Q: The surface this nanobody covers is a patch of helices and connecting loop on the TnpV protein from Negativicutes.

The target sequence is: MNSKTNIDVETKYFGGMASIRRQYLKEVKPELWKELVESGEAAAYLERFEEEYSEKFSRMENRMLEKEGILGHPAPGMDWYTWMTRCTQIHEQVREILSAEIQS

The starting nanobody, numbered straight along its chain rather than by an antibody scheme, is: QVQLQESGGGLVQAGGSLRLSCAASGNISSINGMGWYRQAPGKEREFVAGIAGGIPNYADSVKGRFTISRDNAKNTVYLQMNSLKPEDTAVYYCAAFRTRGAKLYWGQGTQVTVSS

What lies in that patch?

A: The target offers Glu61 and Asn62 on one helix, a loop including Gly72 and His73, and then a largely hydrophobic helical face with Trp80, Trp83, Met84 and Cys87. All structures and binding changes here are computed, and none is confirmed by measurement.

Q: The binder's Asn32, in CDR1, rests against target Gly72. Does the N32D variant outperform the starting design at binding?

A: Yes, it is predicted to, and it becomes the working design. Asp32 touches the same glycine, so the contacts don't explain the gain, though the added negative charge may matter.

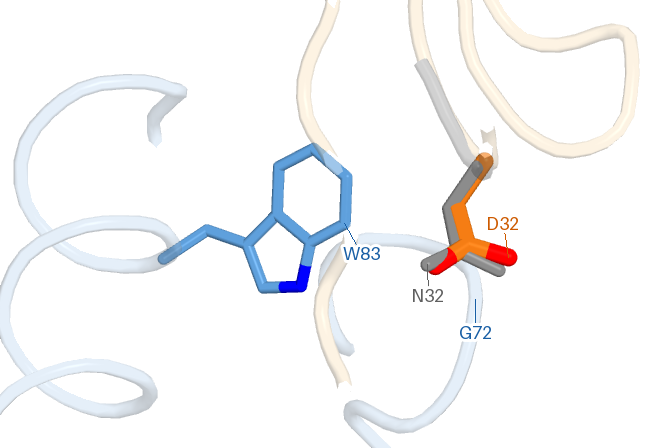
N32D near target Gly72 and Trp83, with the old side chain gray, the new one orange and target residues blue. Throughout, dashed lines are the polar contacts of just the one model drawn; the text follows the consensus of the predictions, so the two can differ.

Q: Ala52, in CDR2, sits against target His73, Trp80 and Trp83. Explain what A52H does to binding.

A: It severely impairs predicted binding. His52 touches His73 and Pro74 but neither tryptophan. Although binder Asp32 and Ala102 pick up contacts, the ring is probably too large for the space alanine fills.

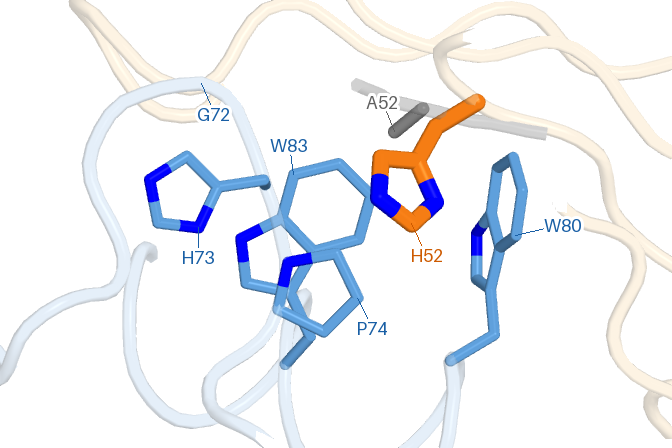
A52H with target His73, Pro74, Trp80 and Trp83.

Q: Neighboring Gly53 only grazes target Gly72 and His73. Does G53R strengthen or weaken the complex?

A: It weakens the modelled complex. Arg53 lies against His73, but target Trp80 loses its contact with binder Ala52 and a hydrogen bond from binder Tyr37. The long, charged side chain may shift the binder off that tryptophan.

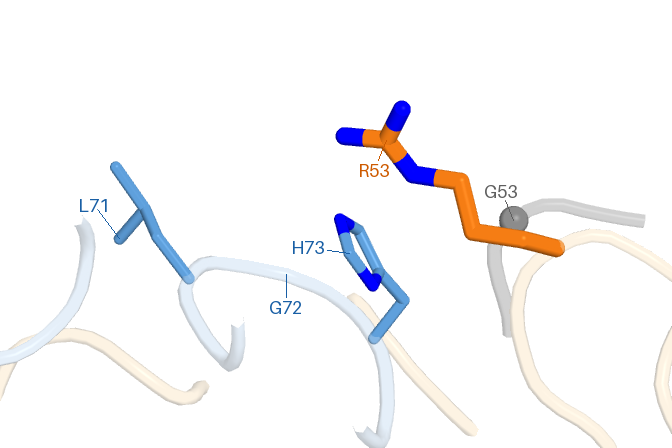
G53R beside target Leu71, Gly72 and His73.

Q: Thr99, in CDR3, hydrogen-bonds to the backbone of target Gly72 and nestles against Gly72, Trp83 and Cys87. Does T99S outperform the working design?

A: No, they are predicted to perform alike, so threonine stays. Serine keeps the hydrogen bond and Trp83 but, lacking the methyl group, loses the packing against Gly72 and Cys87. New contacts from binder Asp32, Ala52 and Asn57 may compensate.

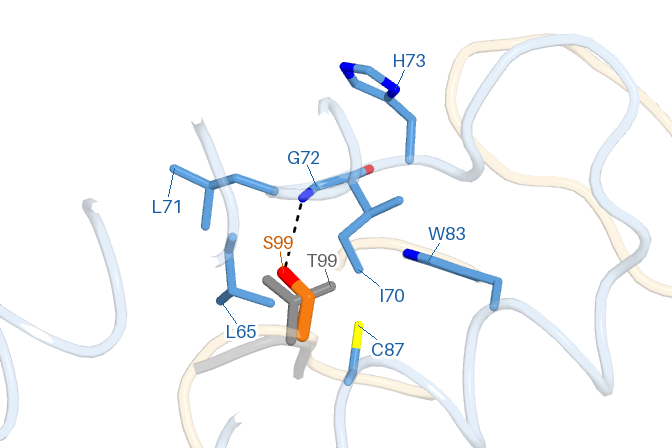
T99S among target Gly72, Trp83 and Cys87.

Q: Asn57, in CDR2, leans on target Trp80. What does N57Q do to binding?

A: It enhances predicted binding and is carried forward. Gln57 hydrogen-bonds to the backbone of target Met78 and Trp80 and touches Asp79. Those backbone bonds plausibly anchor this edge of the interface.

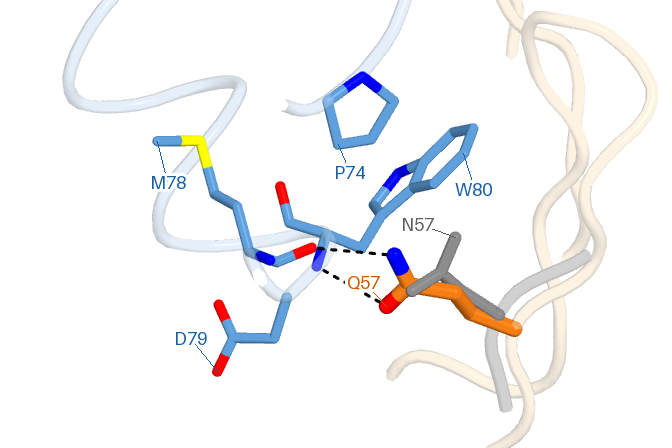
N57Q with target Met78, Asp79 and Trp80.

Q: Phe97, in CDR3, lies on target Trp83, Met84 and Cys87. Does F97M strengthen or weaken the complex?

A: It weakens it greatly in the prediction. Methionine reaches the same residues, while binder Ala102 trades target Cys87 for His91. A flexible chain probably fills this hydrophobic surface less well than a flat, rigid ring.

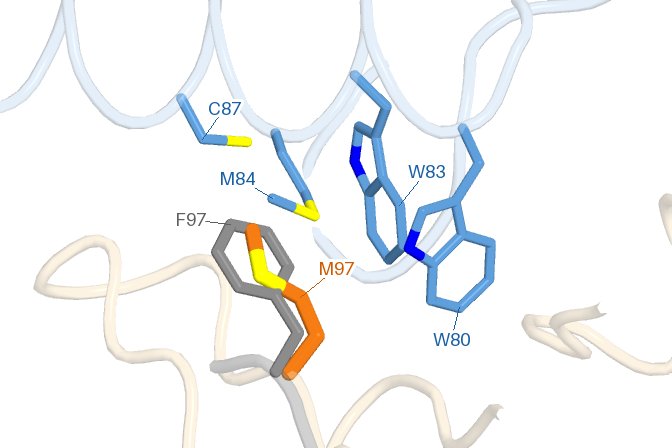
F97M facing target Trp83, Met84 and Cys87.

Q: Back at Ala52, next to target His73 and the two tryptophans, does A52Q outperform the working design?

A: No, it is predicted to underperform badly, and no reliable bound arrangement emerges. Glutamine is more flexible than histidine, but it too seems to need more room than there is.

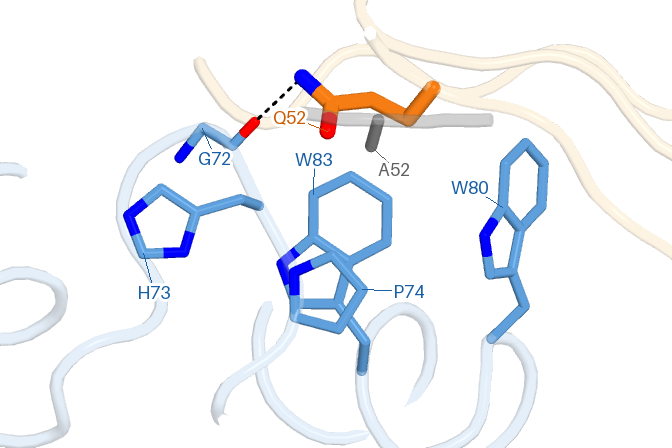
A52Q near target His73, Trp80 and Trp83.

Q: In the working design, Arg100 of CDR3 touches target Asn62 and Leu71. Explain the effect of R100M.

A: It improves computed binding and joins Asp32 and Gln57 in the working design. Met100 keeps both contacts and adds Ser58, Glu61 and Leu65. An uncharged, hydrophobic side chain likely settles beside the two leucines more easily than arginine does.

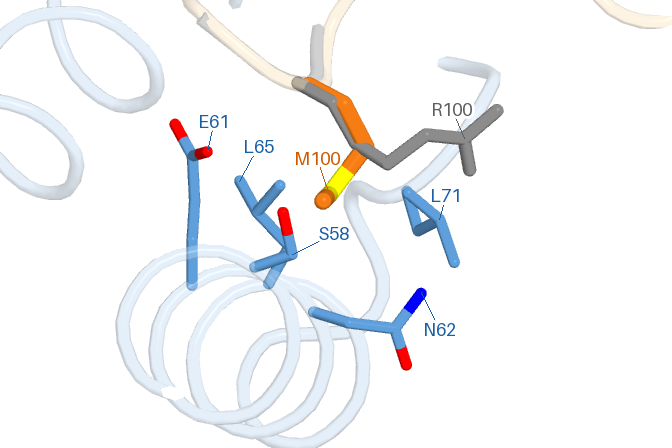
R100M with target Ser58, Glu61, Asn62, Leu65 and Leu71.

Q: Thr99 still bonds to target Gly72 and touches Trp83 and Cys87. With Gln57 and Met100 now present, does T99S strengthen or weaken the complex?

A: This time it sharply weakens the predicted complex. Serine again keeps the hydrogen bond and sheds some packing, but now binder Ala52 also loses target Trp80, and binder Met100 loses Glu61. Asp32 does reach Trp83. The cost of removing the methyl group apparently depends on the surrounding residues.

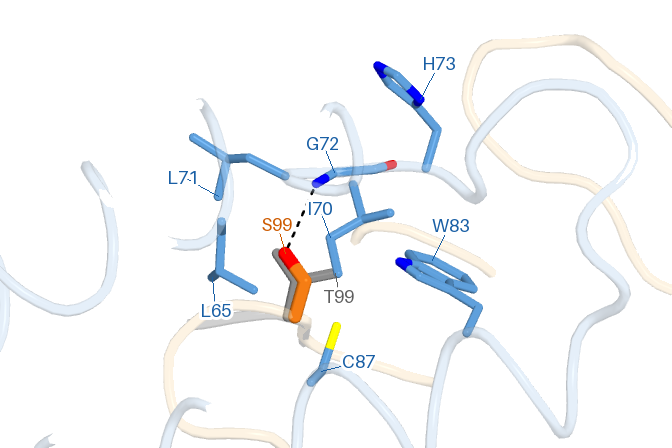
T99S in the updated binder, with target Gly72, Trp83 and Cys87.

Q: Gln57 bonds to the backbone of target Met78 and Trp80, and touches Asp79 and Trp80. Is Q57D a better binder than the working design?

A: No, the predictions are about level, and glutamine stays. Asp57 loses the Met78 bond and brings a negative charge near Asp79, while binder Ala52 slips from His73 and Trp80 toward Pro74. The bond to the Trp80 backbone survives and may be the one that matters most.

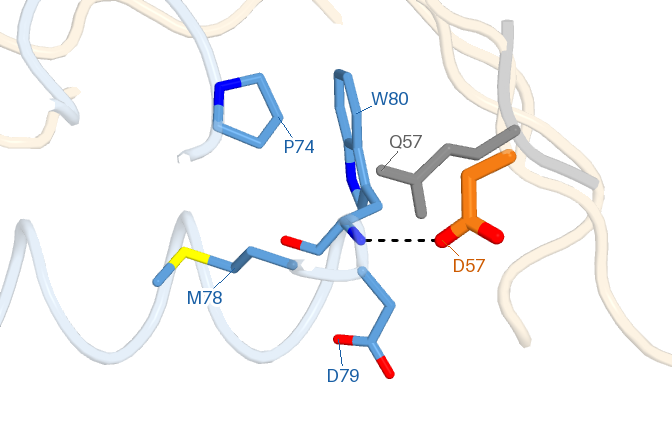
Q57D beside target Met78, Asp79 and Trp80.

Q: Ile28, in CDR1, has no lasting contact with the target. What does I28T do to binding?

A: It leaves predicted binding essentially unchanged and is not adopted. Threonine stays clear of the target too, so its extra polarity probably has nothing to act on.

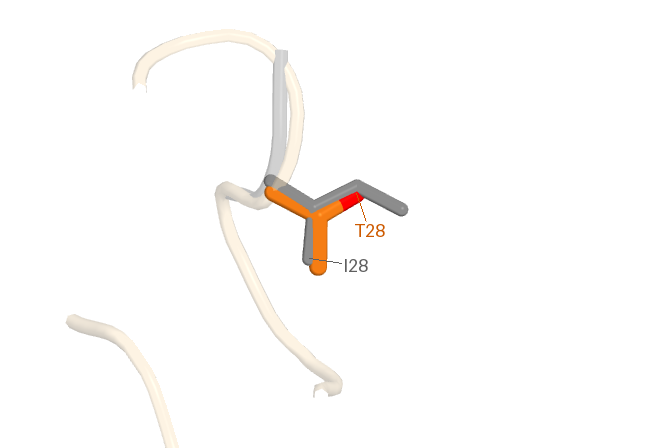
I28T, with no target residue close enough to draw.

Q: Returning to Gly53, at the fringe of target Gly72 and His73, does G53N strengthen or weaken the complex?

A: Neither, by the prediction, so glycine remains. Asn53 meets His73 as arginine did, but Trp80 keeps its partners. A modest, neutral side chain seems to be tolerated here without adding anything.

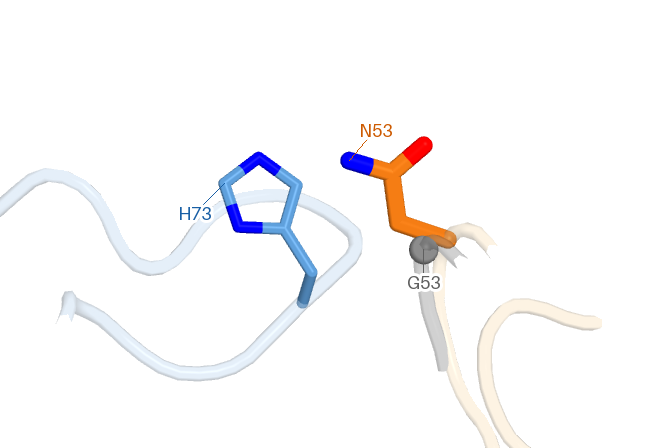
G53N next to target His73.

Q: Lys103 is in CDR3 but forms no persistent target contact. Does K103R outperform the working design?

A: No, their computed binding is similar, and lysine stays. Arginine preserves the positive charge and likewise finds no partner on the target.

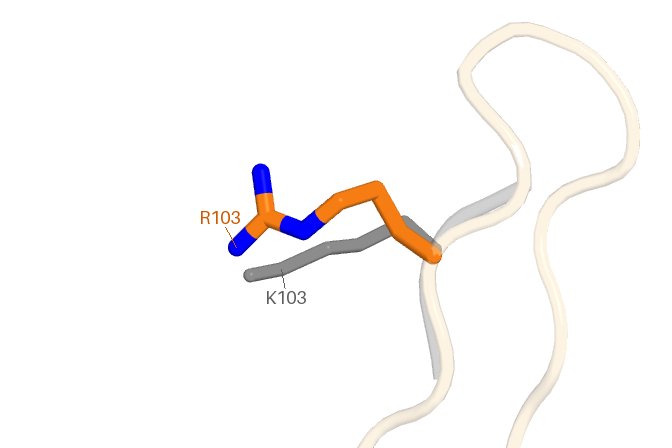
K103R, with no target residue within drawing range.

Q: Asp32 rests on target Gly72. Explain what D32N, restoring the original residue, does to binding.

A: It greatly impairs predicted binding, so aspartate is retained. Asn32 touches Gly72 just the same, leaving the contacts uninformative. Still, the comparison favors aspartate in both directions, which suggests that charge matters between these similarly shaped residues.

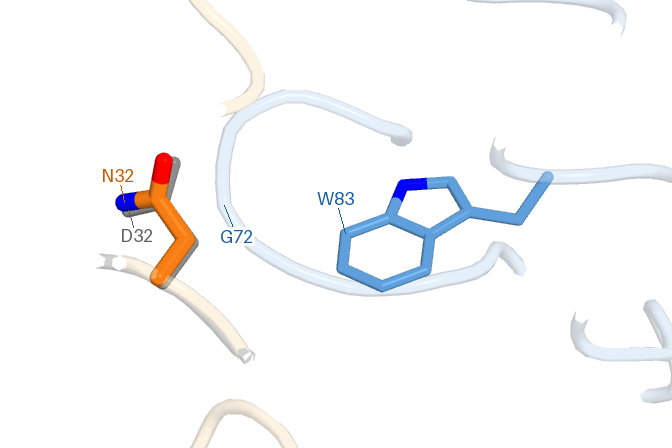
D32N near target Gly72 and Trp83.

Q: Ala102, in CDR3, sits against target Cys87 and Thr88. Does A102V strengthen or weaken the complex?

A: It is predicted to weaken it drastically, with no trustworthy placement of the binder. Valine branches right beside the backbone, and its extra methyl groups probably crowd the target helix.

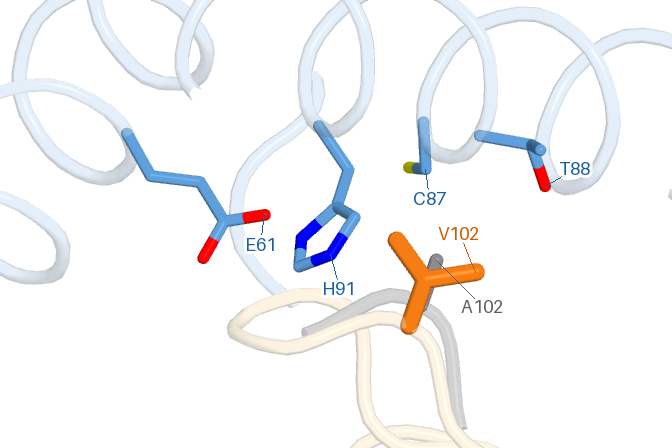
A102V with target Glu61, Cys87, Thr88 and His91.

Q: Ile51, in CDR2, just brushes target Trp80. Does I51V outperform the working design?

A: No, they are expected to bind alike, and isoleucine stays. Valine is equally marginal against Trp80, so the missing carbon likely contributes little to the interface.

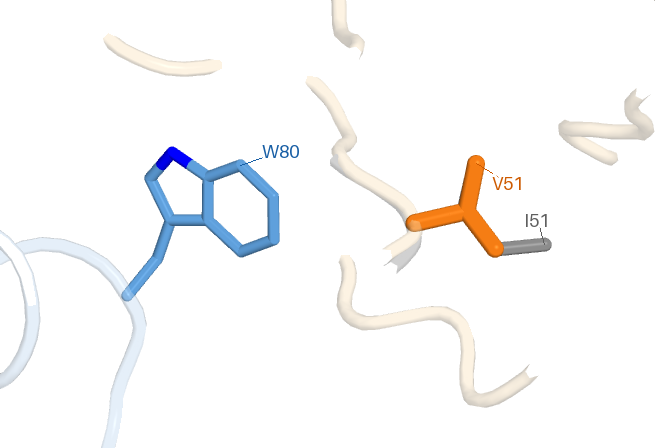
I51V near target Trp80.

Q: What does A52R do to binding, replacing the alanine that meets target His73, Trp80 and Trp83?

A: It impairs predicted binding heavily, and the binder's position becomes uncertain. Histidine, glutamine and arginine differ in shape and charge but all exceed alanine in size, which points to a lack of space.

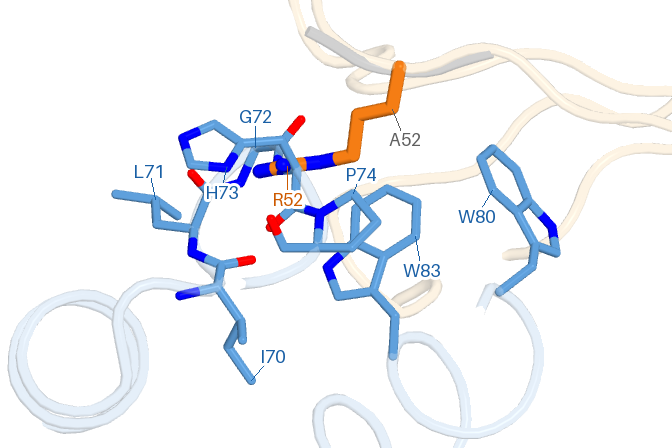
A52R overlaid on the earlier design's pose, with target His73, Trp80 and Trp83.

Q: Phe97 covers target Trp83, Met84 and Cys87. Does F97G strengthen or weaken the complex?

A: It weakens it severely in the model, leaving no dependable docking geometry. Removing the side chain presumably opens a cavity and loosens CDR3. Together with the methionine variant, this suggests that the ring's bulk and shape both count.

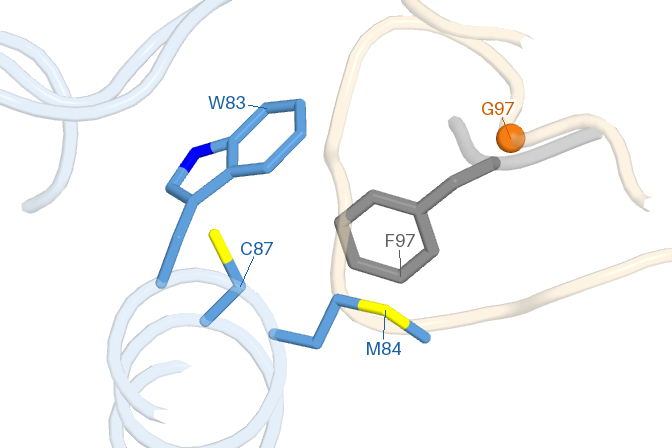
F97G overlaid on the earlier design's pose, with target Trp83, Met84 and Cys87.

Q: Thr99 lies among target Gly72, Trp83 and Cys87, bonded to the glycine's backbone. Does T99W outperform the working design?

A: No, its predicted binding is far poorer, and no convincing complex emerges. Tryptophan lacks the hydroxyl group and is probably much too large for a niche that suits threonine.

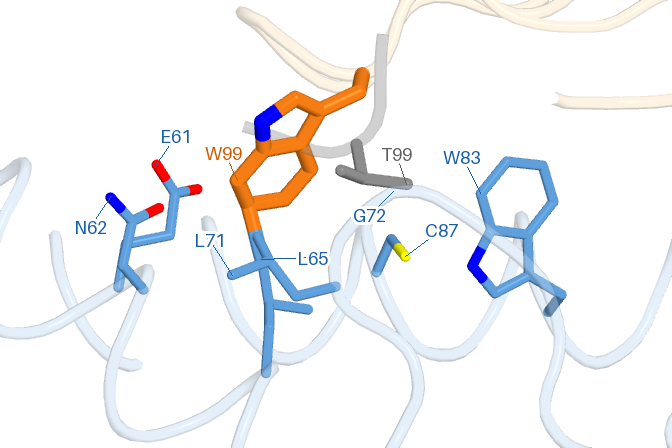
T99W among target Leu65, Leu71, Gly72, Trp83 and Cys87.

Q: Which design comes out best overall?

A: The one carrying N32D, N57Q and R100M. It is predicted to bind far better than the start, and its interface is modelled with confidence.

Its sequence is: QVQLQESGGGLVQAGGSLRLSCAASGNISSIDGMGWYRQAPGKEREFVAGIAGGIPQYADSVKGRFTISRDNAKNTVYLQMNSLKPEDTAVYYCAAFRTMGAKLYWGQGTQVTVSS

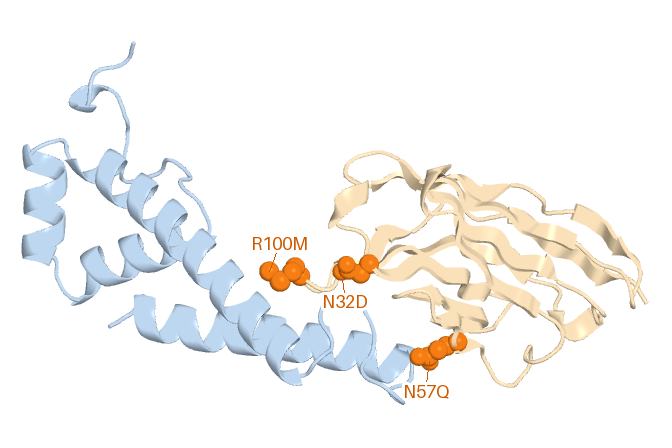
The final complex, with the target pale blue, the binder pale orange and the side chains that differ from the start as orange spheres.

Q: So what does this target want from a binder?

A: The predictions favor close, hydrophobic coverage of target Trp80, Trp83, Met84 and Cys87. On the binder, that means an aromatic ring at 97, small alanines at 52 and 102, and threonine at 99, which both packs and bonds to the Gly72 backbone. Binder Phe47, Gly101 and Leu104 also make contact, but no substitution tests them.

Around that core, the predictions favor methionine over arginine at binder position 100, beside target Leu65 and Leu71. At 57 they favor a side chain that bonds to the Trp80 backbone, with glutamine and aspartate about equal. At 32 they prefer aspartate to asparagine, for reasons the contacts don't reveal. Positions 28, 51 and 103 seem indifferent to the substitutions tried.

They argue against extra bulk at 52, 99 or 102, arginine at 53, and giving up the ring at 97. Serine at 99 is also risky, since a substitution that looks harmless in one design can be costly in the next.